# Editing an antibody against ribosomal protein bS6

The antibody Fv studied here covers a surface made mostly of β-strands on the small ribosomal subunit protein bS6 from Clostridia. Acidic side chains lie beside aromatic and aliphatic ones, with a helix along one edge.

Target sequence: MRKYETIFILNPSFDEETVKANIEKFKGVIENGGGTVENVDFWGKRKLAYEISKVSEGFYTLVNFTANPELPRELDRIFRITDGVIRHIIVNEQV

Starting Fv: VH: QVQLVQSGAEVKKPGSSVKVSCKASGGSFRNYSYHWVRQAPGQGLEWMGIILPLYDLANYNQRFKGRVTITADESTSTAYMELSSLRSEDTAVYYCARRDRRSKIYKGFDVWGQGTLVTVSS VL: DIVMTQTPLSLSVTPGQPASISCRSSQSLVRGFGSKSLHWYLQKPGQSPQLLIYEISNRASGVPDRFSGSGSGTDFTLKISRVEAEDVGVYYCMQRVQLPVTFGQGTKLEIK

In silico complex, binder last:
């Protein structure tokens, strides 16, 4: 089991119920794949200014989880095909 | 022992900028988020922003409208907060604080710096 | 933004007596997101804030068991069963359910 962190950004037009449903969906992907969700840090609706890149507005959520290395690959796939996920990052946490 | 040590007090003129440093010791710099919180004299606490050094990703309280910039230098384990276009109401003690992102028990800001007094006067 | 409202803003207590501080949020802090991101801090005179209670009811390391937290939804309470002289300072609640992070106005605790 390894420690991972993901940040995903949801469509800024989603209502709170839809945001909640998506967060629960991704938690379920982790748990059903044999992982454990350690922390969910919901940032709410934010408009971030990247240095010289374009601004990304949306609902930012950070999740810390433990899983076998296969699970982050499946989570990445699901993020890529899920309508409303406009950006995501998955990283292996340093220990 | 984990410590956050901040740079010293500063006196600034209106319209100038200030950059406060926050050096972390003990533990892995990349495993934490670093936050900046200020406290005007006799007032409560006001969150300014966060940096995630692992991603070099910062997020700011919109009430500062682009006047705040938060950065991190992993090689020196130091976070920085810069506040520009200073006004007299920016006179405050500026704190850095950290949060452990790795624990299944999400704790608040568990370690705080000693604070840095910034005085903005003509 | 989630507004955090503390009552009372000031509290004068005889040593040995109980104290209770209320914190109310403008939105529920207990969502289906799995986070219980309501925390309490104590700022003693001349000091930085220090974590007292995390995730509603858990005492931080070194915090005496006379401190307890409770609540759910929008209503949260910090209790001190017997106030001691070292408890003087300003108590803040804080939410991290979403950004921006917001604090209550603070409750100043004094000894009579």

Every structure and binding outcome below comes from computation, not from experiment. Binder residues are marked HC (heavy chain) or LC (light chain) and numbered sequentially along each chain, while unmarked residues belong to the target. Each trial edits the reference, meaning the best design so far.

## The heavy-chain loops and the target's strands

Trial 1 makes HC Y106G in CDR-H3, removing a ring that rests on target N39. The edit is predicted to be harmless, and the reference stays. Glycine has no lasting contact, while HC R102 gains a salt bridge to E93. The ring seems to contribute little, or the new bridge compensates.

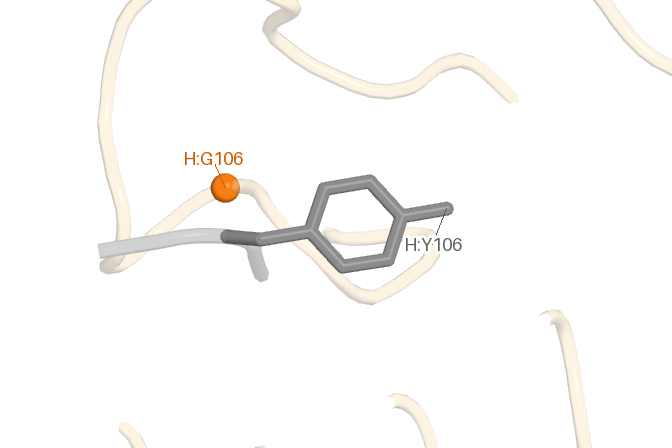
HC Y106G, with the old side chain gray and the new residue orange; target residues, blue in other close-ups, are too distant to appear. Only one of the repeated predictions is pictured each time, with dashes for its possible hydrogen bonds; the text follows the consensus of the predictions, so the two can differ.

Trial 2 pairs HC L52M with LC G32K. The leucine lies against target W43, and the glycine grazes K20, E24 and K27 on the helix. Together the edits are expected to reduce affinity. No reliable pose emerges, so neither can be singled out.

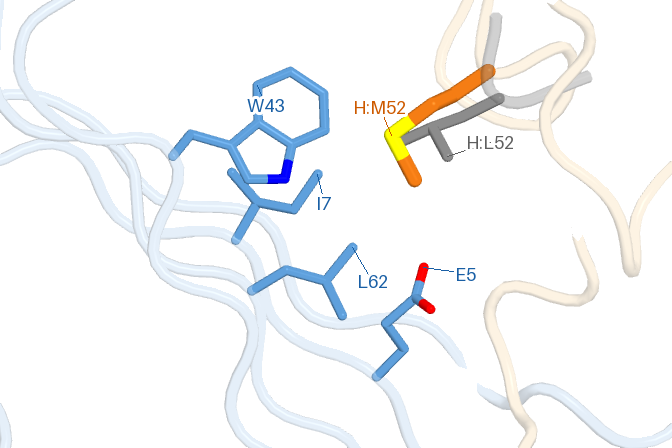
HC L52M beside target E5, I7, W43 and L62.

In trial 3, HC S103H replaces a CDR-H3 serine that only brushes E38 and N39. Predicted affinity is about unchanged, and the edit is not kept. Histidine finds no stable partner, suggesting a peripheral position.

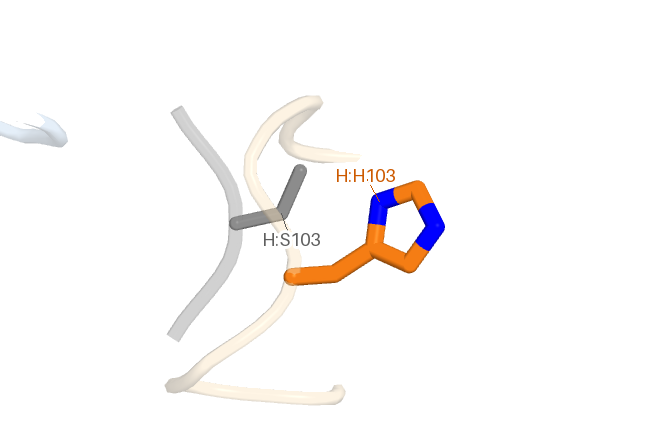
HC S103H, with no target residue near enough to draw.

Trial 4 tests HC N59Y in CDR-H2, where asparagine fits against W43, R46 and L48 and hydrogen-bonds to R46. The edit is predicted to be very harmful. The complex cannot be placed with confidence; tyrosine may be too large for this space.

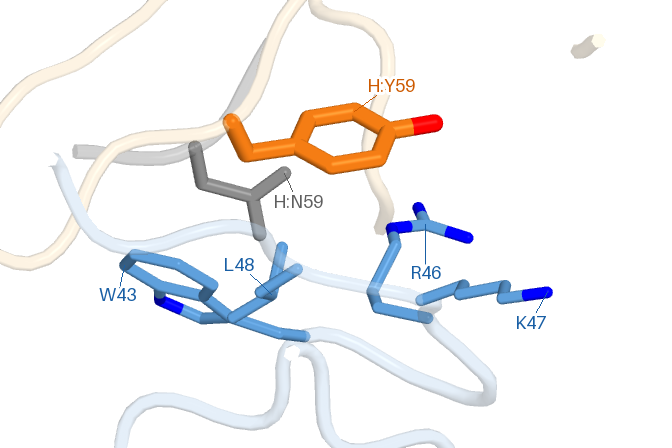
HC N59Y among target W43, R46, K47 and L48.

## CDR-L3 and CDR-H2 around D41 and W43

Trial 5 introduces LC L99F in CDR-L3. The leucine contacts W43 and has a backbone hydrogen bond to R46. The edit is predicted to be harmless, but is not adopted. Phenylalanine lies against F42 and W43, while the R46 bond and the contact between HC N59 and L48 disappear, so gains and losses may cancel.

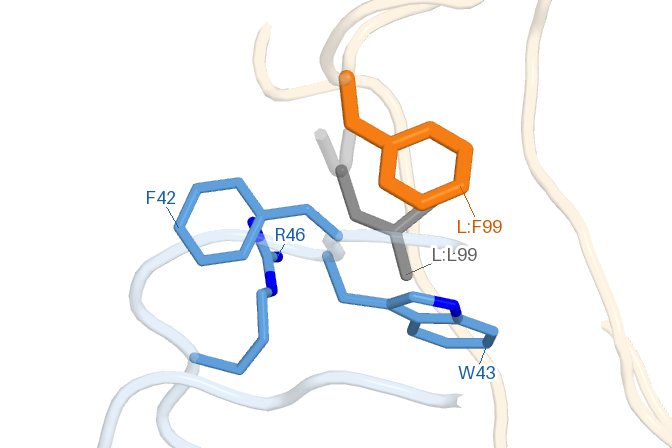
LC L99F with target F42, W43 and R46.

Trial 6, HC L57K, changes a CDR-H2 leucine that leans on Y50. It is expected to reduce affinity sharply. There is no dependable pose to inspect, but a charged amine would plausibly be costly to bury among hydrophobic side chains.

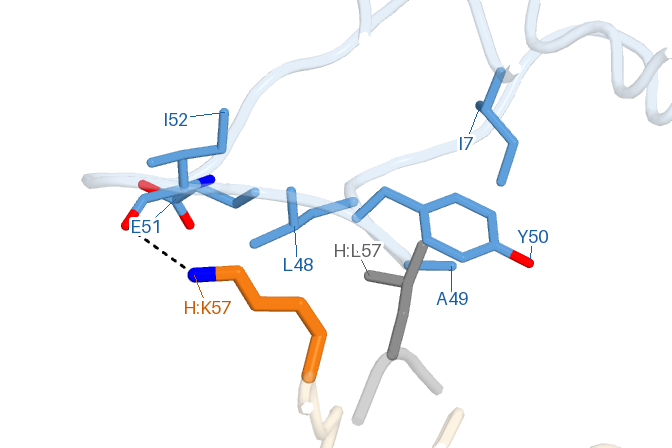
HC L57K near target I7, L48, Y50 and E51.

Trial 7 makes LC R96Y, replacing a CDR-L3 arginine that forms a salt bridge with D41. The edit is expected to enhance affinity greatly, and this design becomes the reference. Tyrosine only skims D41, HC R99 gains a hydrogen bond to N39, and HC N59 loses its bond to R46. These contacts do not readily explain so large a gain. One possibility is that D41, already paired with HC R99, cannot offset the cost of crowding another positive charge nearby.

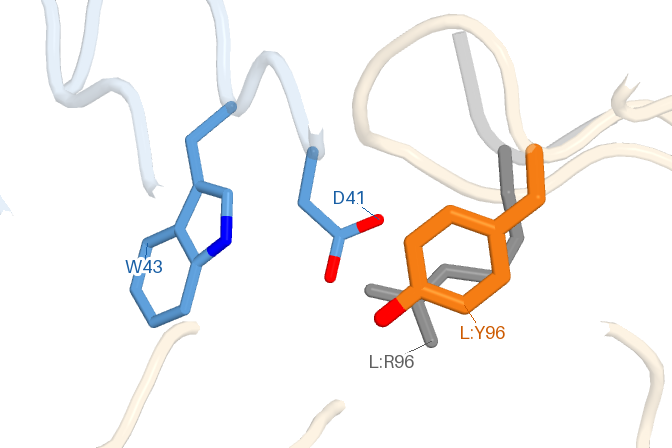
LC R96Y next to target D41 and W43.

Trial 8 combines HC Y55K and LC V97I. The CDR-H2 tyrosine covers E5, I7 and V91 and hydrogen-bonds to E5, while the valine just reaches F42. The pair is predicted to be harmful. Lysine keeps I7 and V91 but loses E5, isoleucine adds nothing evident, and HC R102 leaves E93 and sits near the like-charged K3. Losing the ring and its hydroxyl is a plausible cause, though neither edit is tested alone.

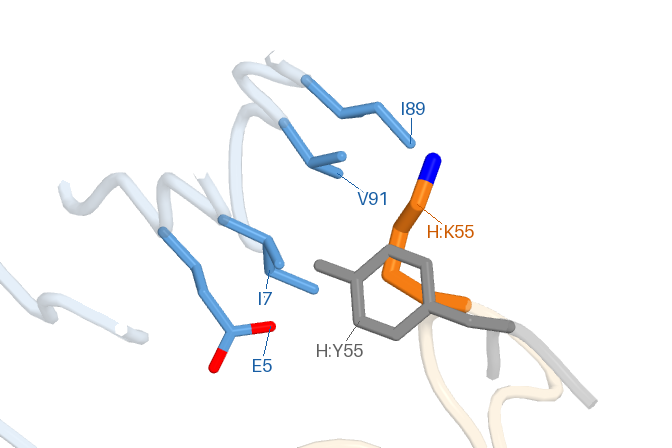
HC Y55K facing target E5, I7, I89 and V91.

Trial 9 changes the same tyrosine with HC Y55P and adds HC I50M at an isoleucine touching W43. This is expected to reduce affinity severely, and it yields no trustworthy pose. Proline could both remove the ring's contacts and distort the loop, but methionine may share the responsibility.

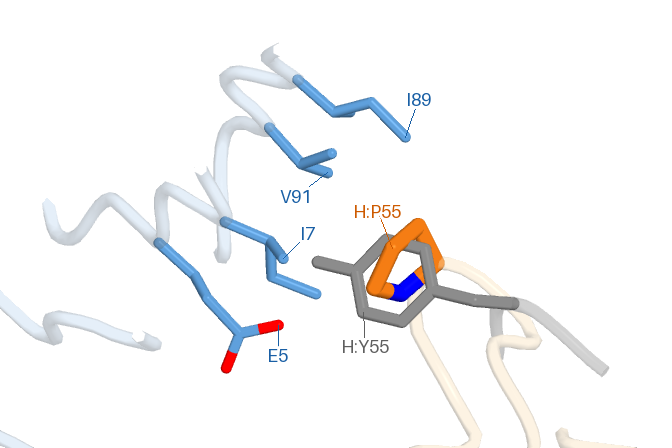
HC Y55P with target E5, I7, I89 and V91.

In trial 10, HC R99N replaces the CDR-H3 arginine that pairs with D41 and hydrogen-bonds to N39. The edit is predicted to be harmful. Asparagine holds no steady contact, and a few gains elsewhere do not compensate. Unlike the arginine at LC 96, this one appears to supply useful charge and reach.

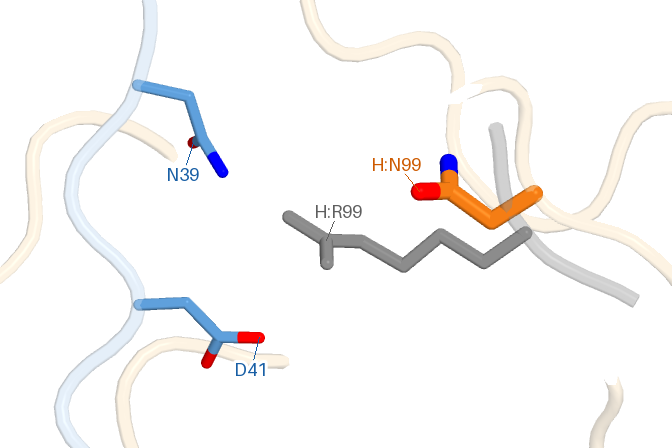
HC R99N opposite target N39 and D41.

Trial 11 joins HC L57F to LC Q98I. In the current reference, the leucine touches W43 and L48, and the glutamine touches F42. The combination is predicted to be very harmful. Phenylalanine reaches I7, W43, Y50, Y60 and I89, isoleucine retains F42, and HC R99 loses its bond to N39. The ring may shift the interface unfavorably, but the contacts do not settle the cause. Touching more of the target need not mean fitting it better.

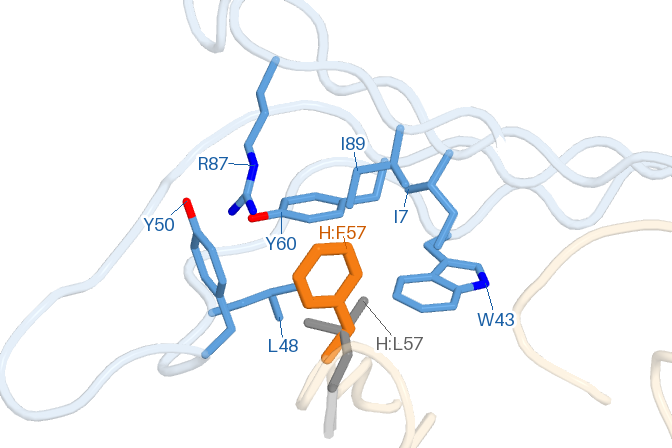
HC L57F amid target I7, W43, L48, Y50, Y60 and I89.

Trial 12 tries LC L99T, where leucine now rests on W43 and makes backbone hydrogen bonds with F42 and R46. Predicted affinity holds level, and the reference is retained. Threonine keeps all of these partners and adds a hydrogen bond to the W43 backbone. Since phenylalanine is also tolerated, the position seems permissive.

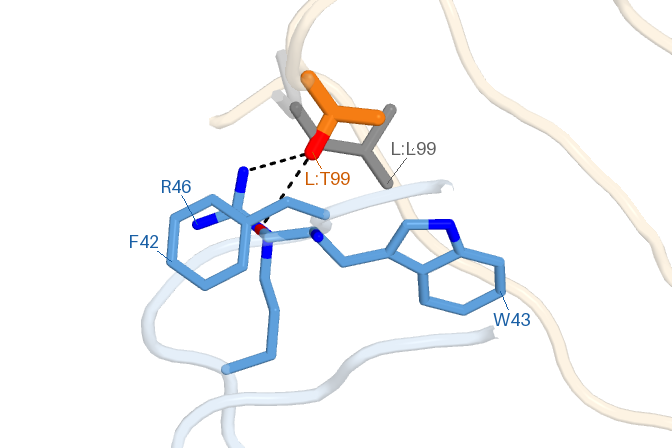
LC L99T alongside target F42, W43 and R46.

Trial 13 makes HC A58V together with HC N59Y. The alanine lightly contacts W43 and L48, and the asparagine sits against both and R46. The edits are expected to reduce affinity greatly, and the pose is uncertain. Because HC N59Y alone behaves similarly in trial 4, tyrosine is the likelier cause.

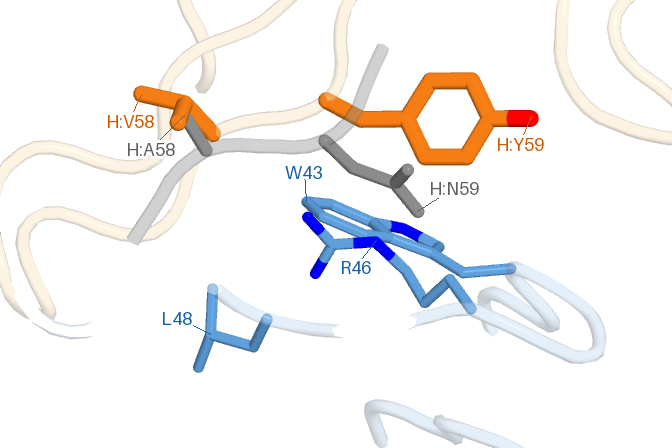
HC A58V and HC N59Y near target W43, R46 and L48.

Trial 14 places LC G34N in CDR-L1, at a glycine grazing V40. The edit is predicted to be harmless and is not carried forward. Asparagine hydrogen-bonds to D41 and the V40 backbone, but those bonds may merely replace ones made with water.

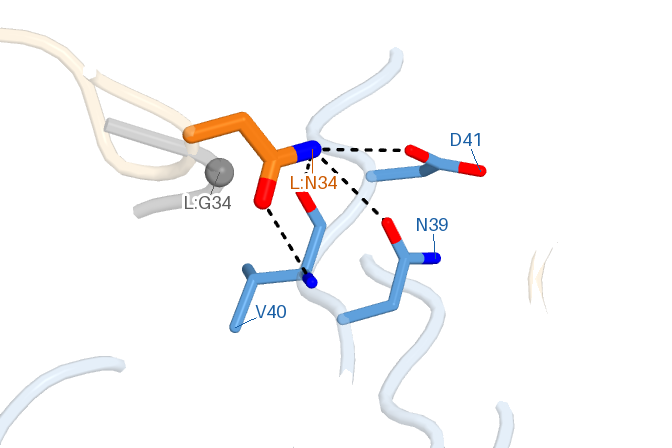
LC G34N beside target N39, V40 and D41.

## The target's first strand and C-terminal tail

Trial 15, HC R101E, reverses the charge of a CDR-H3 arginine that lies along E5 and L62 and forms a salt bridge with E5. It is predicted to be very harmful. No reliable pose results, probably because glutamate faces repulsion from E5 and nearby D41.

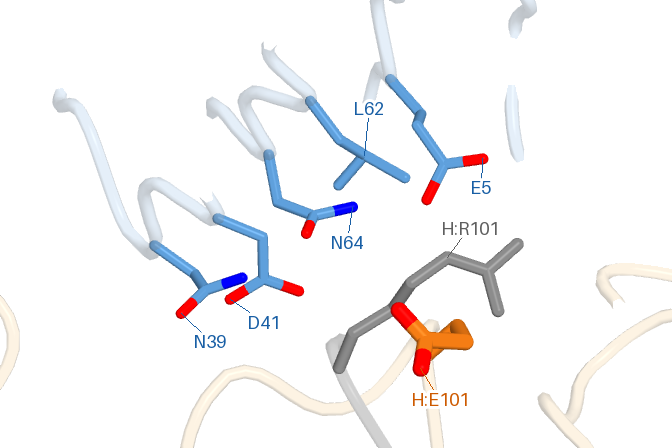
HC R101E with target E5, N39, D41, L62 and N64.

Trial 16 makes HC R102F at the neighboring arginine, which rests on E93. The edit is expected to enhance affinity and joins LC R96Y in the reference. Phenylalanine nestles against K3, Y4, E5, N92 and E93, with a backbone hydrogen bond to K3. HC R30 and HC N31 also engage Q94. The ring likely fills a space between the two ends of the target chain, helping the tail settle against CDR-H1.

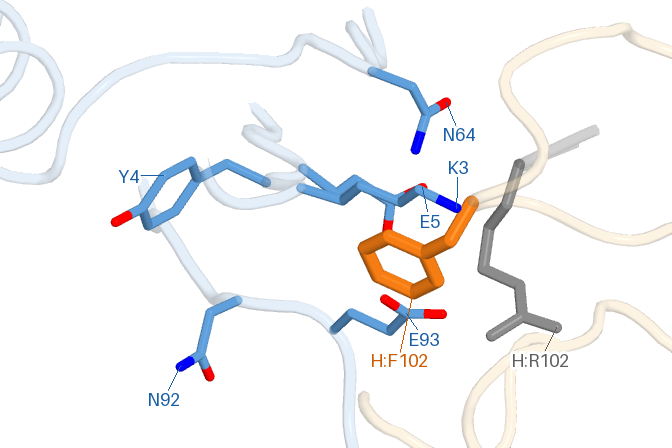
HC R102F among target K3, Y4, E5, N92 and E93.

Trial 17 combines HC S28I and HC Y106F. The CDR-H1 serine brushes Q94 and V95, while the tyrosine now has no persistent contact. The pair is predicted to be helpful, and both edits enter the reference. Isoleucine sits firmly against Q94 and V95, whereas phenylalanine only grazes N39. Added nonpolar contact with the tail could explain the gain, although the two effects are not separated.

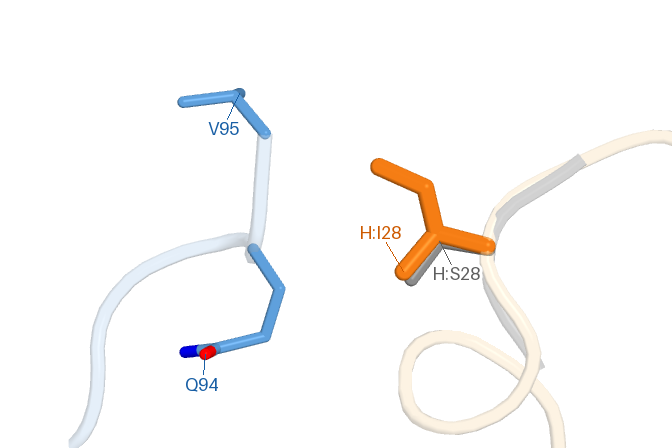
HC S28I beside target Q94 and V95.

In trial 18, HC N31M replaces an asparagine that touches Q94 and hydrogen-bonds to its backbone. The edit is expected to reduce affinity. Methionine contacts E93 instead, HC I28 loses Q94, and HC L54 loses V91 and Q94. The asparagine's bond probably positions the tail for these other residues.

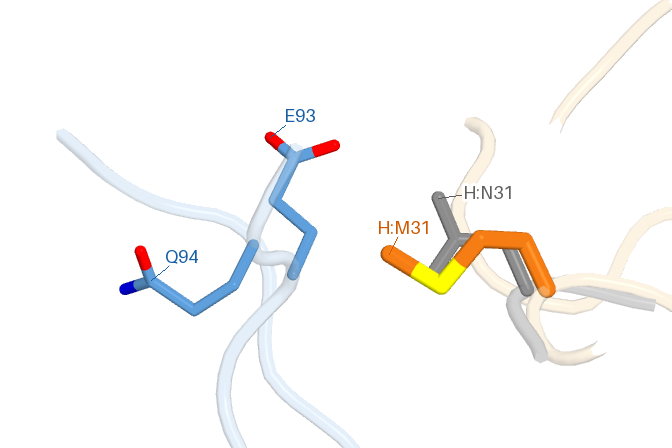
HC N31M near target E93 and Q94.

## The whole interface

The best design comes from trial 17 and carries LC R96Y, HC R102F, HC S28I and HC Y106F. Its interface is modelled with confidence, and its predicted binding is far better than that of the starting Fv.

Final Fv: VH: QVQLVQSGAEVKKPGSSVKVSCKASGGIFRNYSYHWVRQAPGQGLEWMGIILPLYDLANYNQRFKGRVTITADESTSTAYMELSSLRSEDTAVYYCARRDRFSKIFKGFDVWGQGTLVTVSS VL: DIVMTQTPLSLSVTPGQPASISCRSSQSLVRGFGSKSLHWYLQKPGQSPQLLIYEISNRASGVPDRFSGSGSGTDFTLKISRVEAEDVGVYYCMQYVQLPVTFGQGTKLEIK

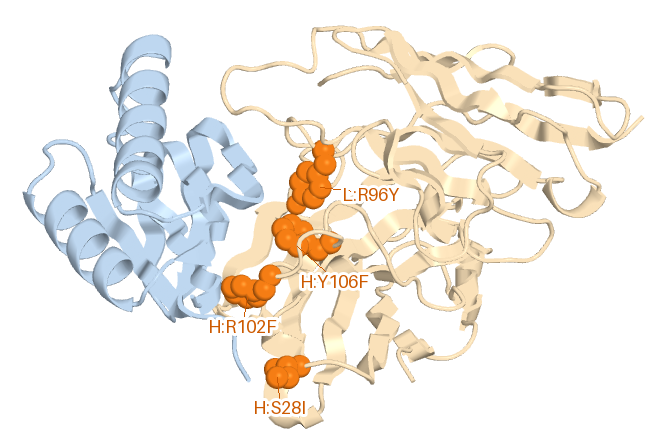
The final complex, with the target pale blue, the binder pale orange and side chains that differ from the start as orange spheres.

The predictions favor a close-fitting surface around target W43, supplied by aliphatic HC I50, HC L52 and HC L57 and the small, polar HC N59. Aromatic rings flank it: HC Y55 covers E5, I7 and V91, and LC F33 lies between the helix and F42. Acidic E5 and D41 suit the arginines at HC 99 and HC 101, while tyrosine is preferred to arginine at LC 96. Near the tail, the favored arrangement has a ring at HC 102, a hydrogen-bonding amide at HC 31 and possibly a branched hydrophobic residue at HC 28.

They disfavor lysine at HC 57, a large ring at HC 59, a short neutral residue at HC 99 and an acid at HC 101. Paired edits also suggest caution about enlarging HC 57 or removing the ring at HC 55. Extra hydrogen bonds from LC 34 or LC 99 are tolerated, but bring no expected gain in affinity.